User: The target is a protein containing a carboxymuconolactone decarboxylase-like domain, and I have a 67-residue minibinder designed against it.

Target sequence: MVDFTLHTPETAPDGASERLAAAQKSLGFVPSLWAIQAEAPALLEGYQTLAAIFDKTSFTATERQTVMITVNFDNECTFCMAAHTGIAKSQGVPDDVIEALRNDTPLPDAKLEALRRFTRAVVTTRGWVEDSDVEAFLAAGYGRQQVLEVILGVGLKVLSNYTNHVADTPLNEAFQTFAWTKPSAQAAE

Starting binder: SLRYDPSSPFDRALLRAAQIVYGEDAEGIRAVFAEFSAYMPIFRTLFRAAGGDAERFREALRDVSRI

Predicted complex (target, then binder):
């Protein structure tokens, strides 16, 4: 098994050390995801930059978390599911929405359900969606702008999900309360 | 405790800072904390790092959202 370094501000390469130091100062801890990504400073910078850009899309906080948590669910990323549960709560995302995303049960709003369905279609087909998937998404009240913004969110979470899968990222203590196992995986075991 | 503790001066200061950050929607802020009653640790971690300062707490909440 290949191990990846869980970097600190002191161990990180040039170009990443200051980003980890800023995280420690601002959050009181270094997110394990960022600590791993610091091995490649371009990845850490790219990830943080895209995360900030996604915050500025047309989506509401609830919609952004619906996209991101759907990707986490379908890619089975336990780290990101736990982290985004806590983050979504801090952004005022309703608890029934969060629980529906974590458990893959019906969302309380049909427009949010259409957003999850389209996001899932993009993830599971690797972008080869059916014409009917796009048509259903538009019929729910979204536009071509939101089609492309979903793709931005999918790309963003691939950068985190794949890092966590390859590097076996440990869950920070701050997120342990939100630990998650995919319901289908629980039942299969 | 994992829950909001109204007897804790720290938790009360945290609630006041959250009211500032969320634009003083007192009803919305109470709803957030009521729903987070079992999950207060992340808010306490961020508020402690902020040194009890509401503006630094706002920055921490923004930064955590980018994980």
């Amino acid at each position: 098994m290949v191990d990846f370094t869980l970097h600190t501000p002191e161990t990180a390469p040039d170009g990443a050390s200051e980003r980890l130091a800023a995280a420690q100062k601002s959050l009181g801890f270094v997110p394990s995801l960022w600590a791993i990504q610091a091995e490649a400073p371009a990845l850490l910078e790219g990830y943080q930059t895209l995360a900030a850009i996604f915050d500025k899309t047309s989506f509401t906080a609830t919609e952004r978390q619906t996209v991101m948590i759907t990707v986490n669910f379908d890619n089975e990323c336990t780290f990101c599911m736990a982290a985004h549960t806590g983050i979504a709560k801090s952004q005022g995302v309703p608890d029934d929405v969060i629980e529906a995303l974590r458990n893959d049960t019906p969302l309380p709003d049909a427009k949010l359900e259409a957003l999850r369905r389209f996001t899932r279609a993009v993830v599971t087909t690797r972008g080869w969606v059916e014409d009917s998937d796009v048509e259903a998404f538009l019929a729910a009240g979204y536009g071509r702008q939101q089609v492309l913004e979903v793709i931005l969110g999918v790309g963003l979470k691939v950068l985190s999900n794949y890092t966590n899968h390859v590097a076996d990222t440990p869950l920070n203590e701050a997120f342990q309360t939100f630990a998650w196992t995919k319901p289908s995986a629980q039942a299969a075991e | 405790s994992l829950r909001y503790d109204p007897s804790s001066p720290f938790d009360r200061a945290l609630l006041r800072a959250a009211q500032i950050v969320y634009g003083e929607d007192a009803e919305g802020i109470r709803a957030v904390f009521a729903e987070f009653s079992a999950y207060m640790p992340i808010f306490r971690t961020l508020f402690r790092a902020a040194g009890g300062d509401a503006e630094r707490f706002r920055e921490a909440l923004r930064d955590v959202s980018r994980i």

What is the site like?

Reply: It is mostly helical. The target's Leu27, Phe29, Pro31, Trp34, Ile87, Phe175 and Phe178 supply hydrophobic surface, while its Ser26, Asp55, Lys89 and Ser90 offer polar or charged partners. The structures and every change in binding are predicted computationally, not measured. Each mutant is compared with the parent, meaning the best binder so far.

User: What does Tyr22Ile do in the binder's first helix?

Reply: It is disfavored by the calculation. Tyr22 hydrogen-bonds to the backbone of target Ser90, whereas the shorter, branched isoleucine makes no lasting contact. The hydroxyl and the ring disappear together, so this mutant cannot say which matters.

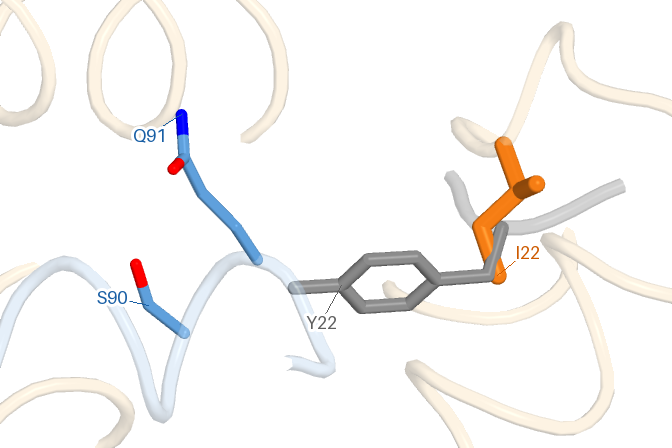
Tyr22Ile near target Ser90 and Gln91, with the old side chain gray, the new one orange and target residues blue. Throughout, dashed lines are the polar contacts of just the one model drawn; the text follows the consensus of the predictions, so the two can differ.

User: How about Val64Phe, in helix 4?

Reply: The calculation favors it, and it becomes the parent. Valine rests against target Leu27, while phenylalanine reaches Gly86, Ile87, Ser90 and Phe175. Binder Ile42 also gains contact with target Ala174 and Phe178, and binder Ile67 with target Leu27. The ring probably fills a largely hydrophobic space that valine leaves open.

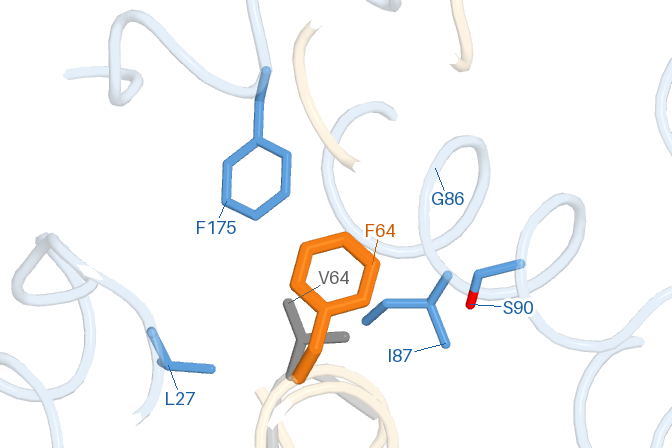
Val64Phe with target Leu27, Gly86, Ile87, Ser90 and Phe175.

User: And Tyr39Ala, in helix 3?

Reply: Predicted binding is about the same, so the parent stays. Alanine lies against target Lys89 as tyrosine does, suggesting that the ring adds little. Nearby, binder Phe36 trades target Asp95 for Gly92, and binder Ile42 loses target Ala174.

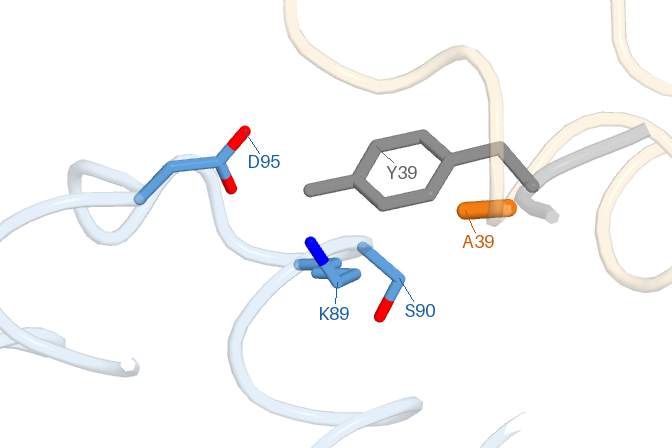
Tyr39Ala with target Lys89, Ser90 and Asp95.

User: What happens with Asp63Leu, in helix 4?

Reply: It comes out level with the parent and is not kept. Aspartate's hydrogen bond to target Ser26 gives way to leucine packing against Leu27 and Trp34, while binder Phe36, Ile42 and Ile67 shed some contact. The new hydrophobic packing may roughly repay those losses.

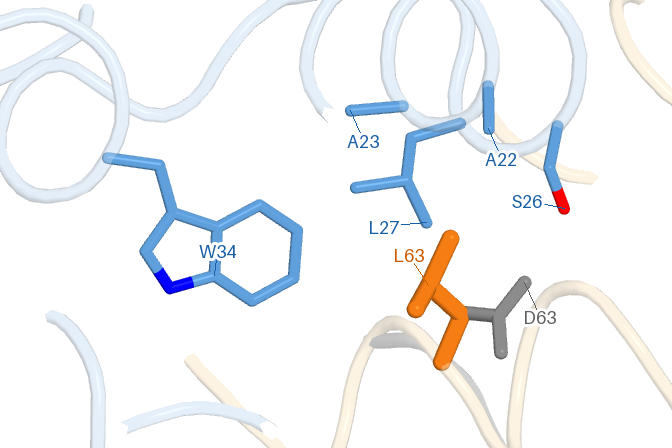
Asp63Leu with target Ser26, Leu27 and Trp34.

User: What about Phe64Gly + Arg66Gln, in the same helix?

Reply: The pair is strongly disfavored. In the parent, Phe64 sits against the target patch around Ile87 and Phe175, and Arg66 lies along target Ala51 and Ala52, forming a salt bridge with Asp55. The mutant cannot be placed reliably on the target. Glycine removes the ring and may loosen the helix, and glutamine removes the charge, but their effects cannot be separated here.

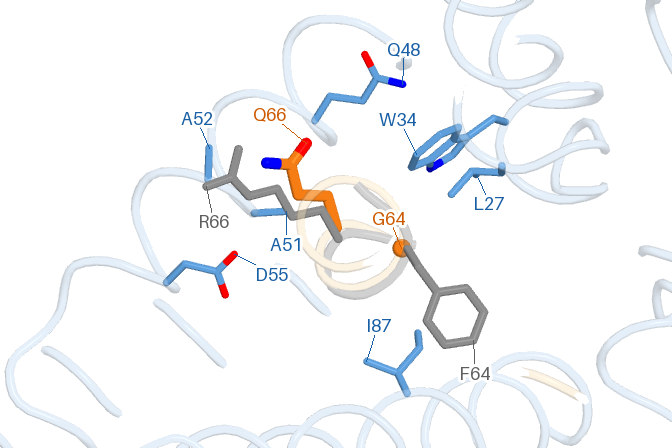
Phe64Gly + Arg66Gln with target Leu27, Trp34, Ala51, Ala52, Asp55 and Ile87.

User: How does Leu2Met fare, in the N-terminal loop?

Reply: The calculation is indifferent, and the parent stands. Leucine has no persistent contact with the target, and methionine only grazes its Thr177. This position seems too peripheral for such a conservative swap to register.

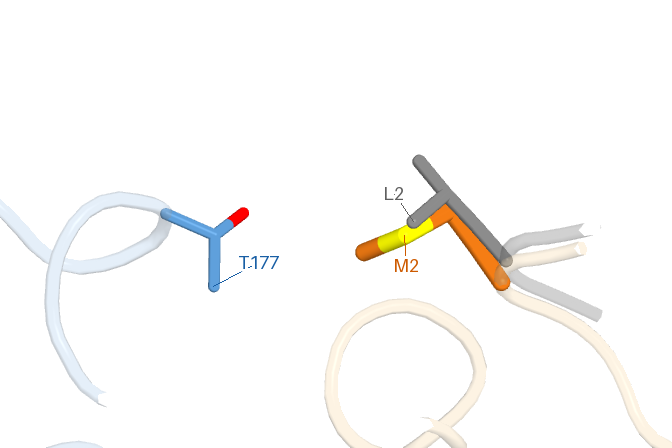
Leu2Met with target Thr177.

User: What does Asp63Gly give?

Reply: A mutant that the calculation disfavors. The hydrogen bond to target Ser26 goes, glycine hardly reaches Leu27 and Trp34, and binder Ile67 loses target Leu27. Since leucine is tolerated here, the hydrogen bond looks replaceable. Glycine probably suffers because it offers nothing in exchange and is a poor helix former.

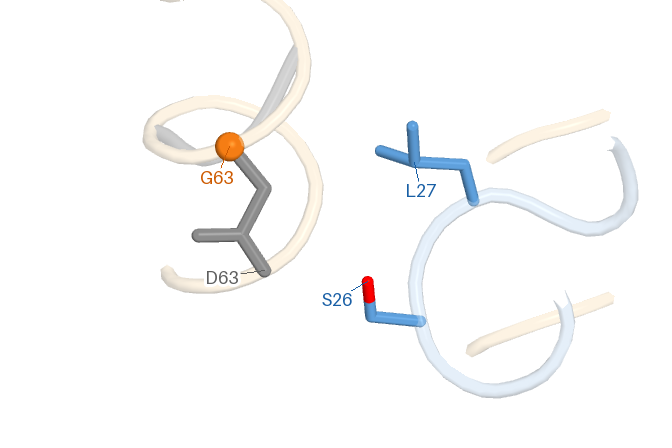
Asp63Gly with target Ser26 and Leu27.

User: And Ile67Lys, at the binder's C-terminus?

Reply: It is heavily disfavored. Ile67 nestles among target Leu27, Pro31, Trp34 and Phe175, and its backbone hydrogen-bonds to Tyr47. With lysine there is no trustworthy bound arrangement to inspect, but putting a charge among those nonpolar side chains is likely to be costly.

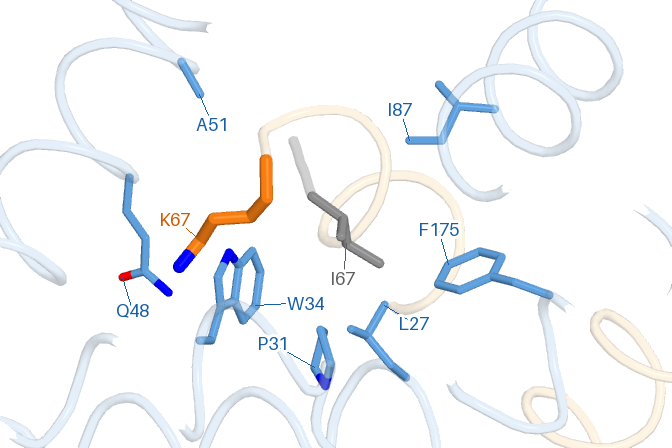
Ile67Lys, laid onto the parent's pose, with target Leu27, Pro31, Trp34 and Phe175.

User: What about Phe36Leu, in the loop before helix 3?

Reply: Predicted binding hardly moves, so phenylalanine stays. Its ring lies against target Asp95, and leucine keeps no regular contact. A nonpolar ring beside a carboxylate is presumably worth little to begin with.

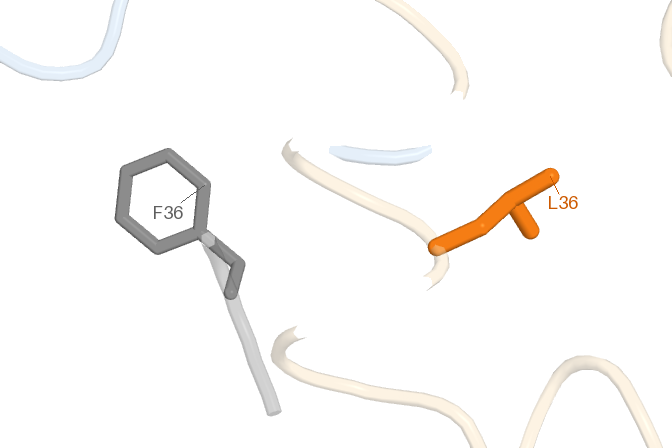
Phe36Leu, with the parent laid onto the new pose and no target residue near enough to draw.

User: How does Phe64Ile compare?

Reply: The calculation disfavors it by a wide margin. Isoleucine retains target Phe175 but loses Gly86, Ile87 and Ser90, and binder Ile67 again loses target Leu27. Being hydrophobic is apparently not enough: a short side chain that branches close to the backbone seems unable to span this patch.

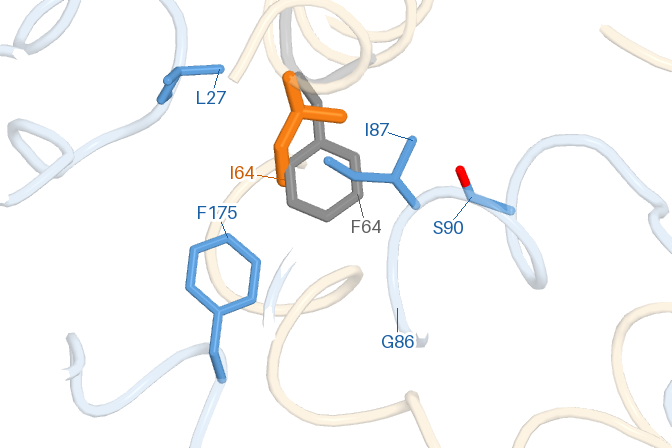
Phe64Ile with target Leu27, Gly86, Ile87, Ser90 and Phe175.

User: What does Ile67Trp do?

Reply: It is strongly disfavored too. Isoleucine fits against target Pro31, Trp34 and Phe175, but this mutant's placement is uncertain, so its contacts cannot explain the result. Tryptophan may simply be too bulky for the space.

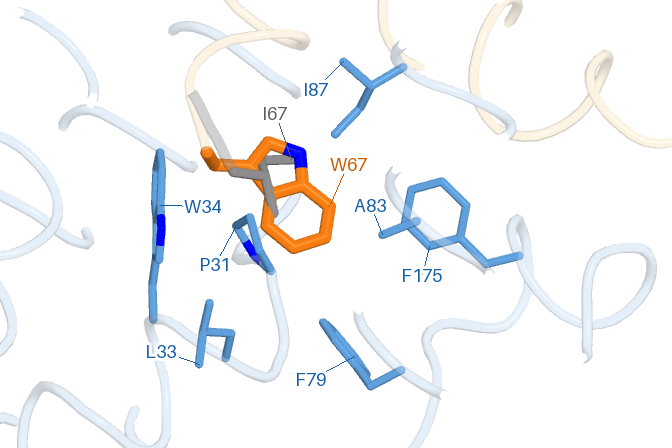
Ile67Trp with target Pro31, Leu33, Trp34, Ile87 and Phe175.

User: And Tyr39Ala + Arg66Leu?

Reply: Together they are neutral in the calculation, and the parent is unchanged. Ala39 still meets target Lys89. Leu66 gives up the salt bridge to target Asp55, keeps Ala51 and Ala52, and adds Trp34, while binder Ile42 and Ile67 lose some packing. As Tyr39Ala alone is also neutral, the salt bridge appears dispensable when nonpolar contact takes its place.

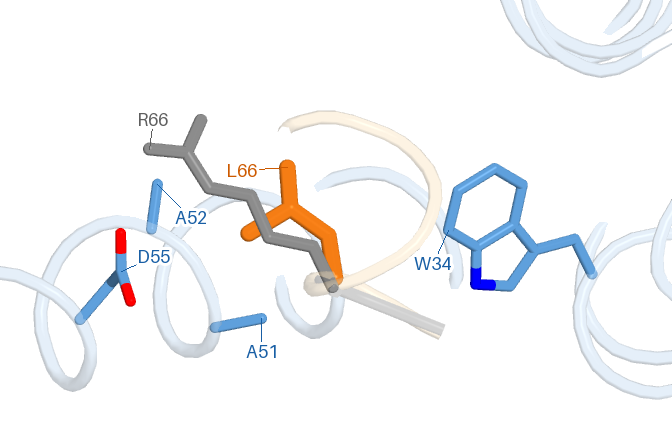
The Arg66Leu edit with target Trp34, Ala51, Ala52 and Asp55.

User: What about Ala38Asp + Tyr39Ala, both in helix 3?

Reply: This pair is favored, and both edits enter the parent. Ala38 only brushes target Thr177 and Phe178, whereas Asp38 packs against Phe178 and Lys89 and forms a salt bridge with that lysine. Ala39 keeps its own contact with target Lys89. Because Tyr39Ala alone changes little, the new charge pair is the likely source of the gain, although Asp38 is not seen without its smaller neighbor.

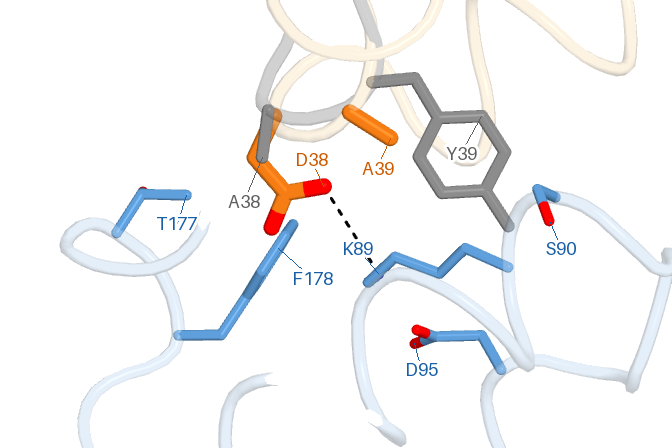
Ala38Asp + Tyr39Ala with target Lys89, Thr177 and Phe178.

User: How does Tyr22Phe fare?

Reply: The calculation favors it, so it is carried forward. The hydrogen bond to the backbone of target Ser90 is gone, and phenylalanine only skims that residue, while binder Phe64 gains target Phe29. Isoleucine also loses this bond yet is disfavored in the starting design, which suggests that the ring is what counts. It may support the binder's own packing, though the contacts do not establish that.

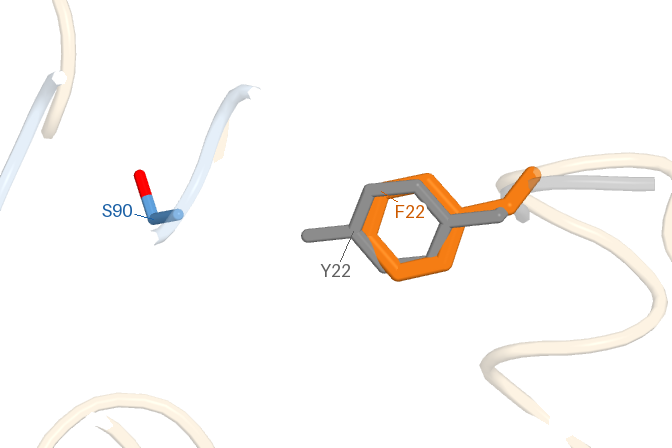
Tyr22Phe with target Ser90.

User: What happens with Val32Phe, in helix 2?

Reply: It is favored and becomes the parent. Valine makes no sustained contact, but phenylalanine reaches Gly92 in a target loop. Glycine has no side chain to shield its backbone, so it plausibly offers a surface for a flat ring to lie on.

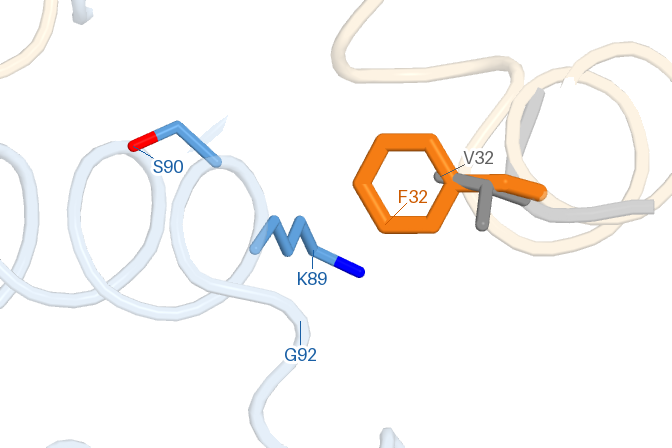
Val32Phe with target Lys89, Ser90 and Gly92.

User: And Asp63Leu + Phe64Leu?

Reply: The prediction is essentially a tie, so neither edit is kept. Leu63 exchanges the hydrogen bond to target Ser26 for packing against Leu27 and Trp34. Leu64 holds target Ile87 and Phe175 but lets go of Phe29, Gly86 and Ser90. Elsewhere, binder Ile42 gains target Phe175, and binder Ser65 hydrogen-bonds to target Asp55 as binder Arg66 stops packing against it. Leucine may suit position 64 better than isoleucine does, but the accompanying edit and the different parent leave that uncertain.

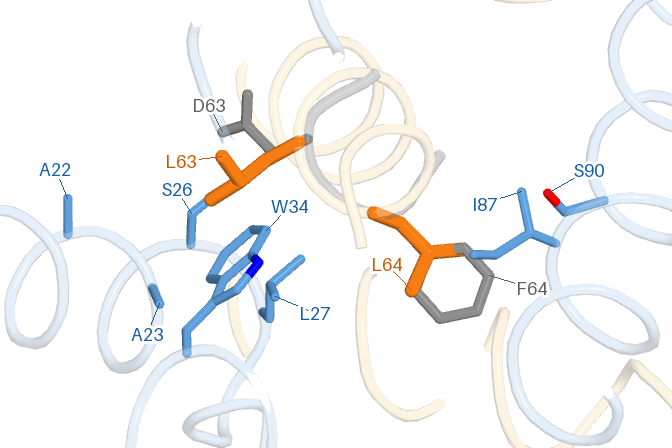
Asp63Leu + Phe64Leu with target Ser26, Leu27, Trp34, Ile87 and Ser90.

User: What does Ala49Tyr do, in helix 3?

Reply: It is disfavored by the calculation. Alanine sits against target Leu27, and tyrosine keeps that contact and adds Gly28. However, binder Phe64 loses target Phe29, and binder Arg66 no longer packs against target Asp55. The large ring may nudge the binder away from a better fit elsewhere.

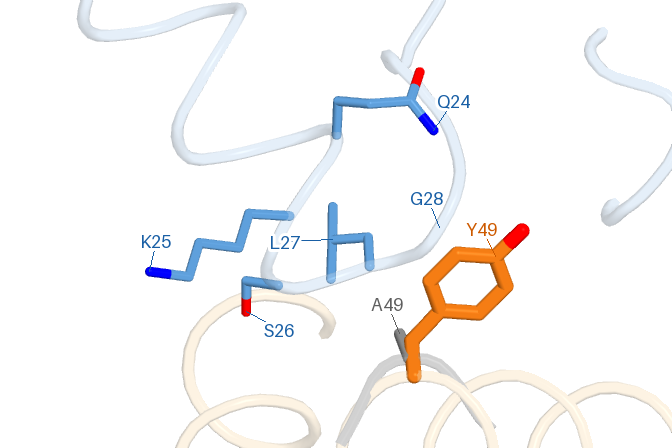
Ala49Tyr with target Lys25, Ser26, Leu27 and Gly28.

User: How about Ile67Phe?

Reply: The calculation disfavors it, and isoleucine stays. Phenylalanine preserves the contacts with target Pro31, Trp34 and Phe175 and the backbone hydrogen bond to Tyr47, and adds Leu27, Phe29 and Ile87. Meanwhile binder Phe64 loses target Phe29, so the two binder rings may compete for the same space. Touching more of the target need not mean fitting it better.

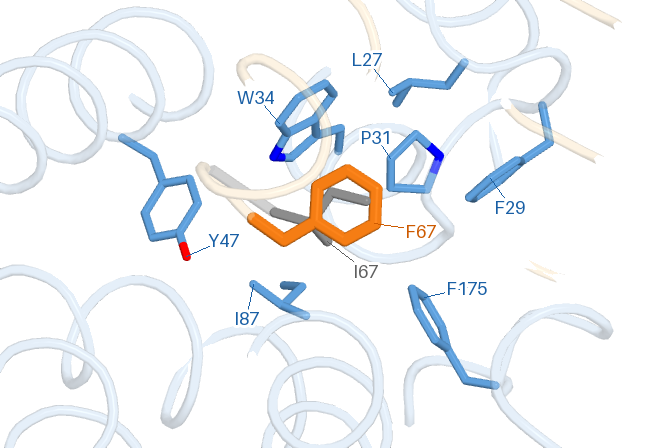
Ile67Phe with target Leu27, Phe29, Pro31, Trp34, Tyr47, Ile87 and Phe175.

User: Which design ranks highest overall?

Reply: The one carrying Tyr22Phe + Val32Phe + Ala38Asp + Tyr39Ala + Val64Phe. The calculation favors it greatly over the start, and its interface is modelled with confidence.

Final binder: SLRYDPSSPFDRALLRAAQIVFGEDAEGIRAFFAEFSDAMPIFRTLFRAAGGDAERFREALRDFSRI

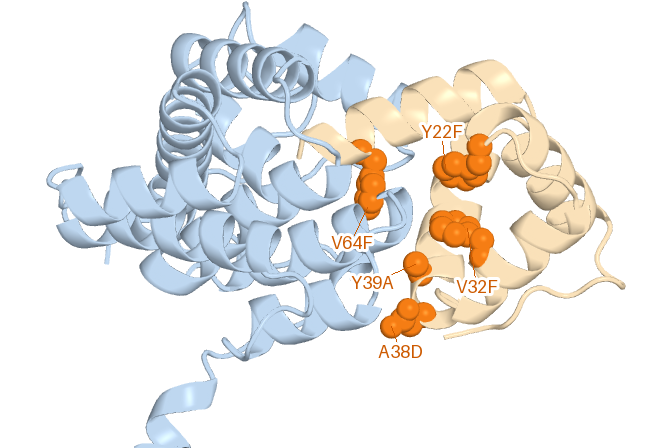
The final complex, with the target pale blue, the binder pale orange and side chains that differ from the start as orange spheres.

User: So what does this target want from a binder?

Reply: The predictions favor closely fitted hydrophobic anchors at binder positions 64 and 67. Phenylalanine at 64 spans target Phe29, Gly86, Ile87, Ser90 and Phe175, and leucine matches it in a mutant that also carries Asp63Leu. Isoleucine at 67 suits the space by target Pro31, Trp34 and Phe175. Binder Ile42, Phe43 and Leu46 add packing from helix 3, though no edit tests them.

Around that center, the predictions favor phenylalanine at 22, phenylalanine at 32 against target Gly92, and aspartate at 38, alongside alanine at 39, to pair with target Lys89. Binder positions 63 and 66 accept either their polar interactions or leucine packing, and positions 2 and 36 tolerate the swaps tried.

They argue against valine or isoleucine at 64, lysine or an aromatic ring at 67, isoleucine at 22, a bulky tyrosine at 49, and glycine at the interface in helix 4, most directly at 63.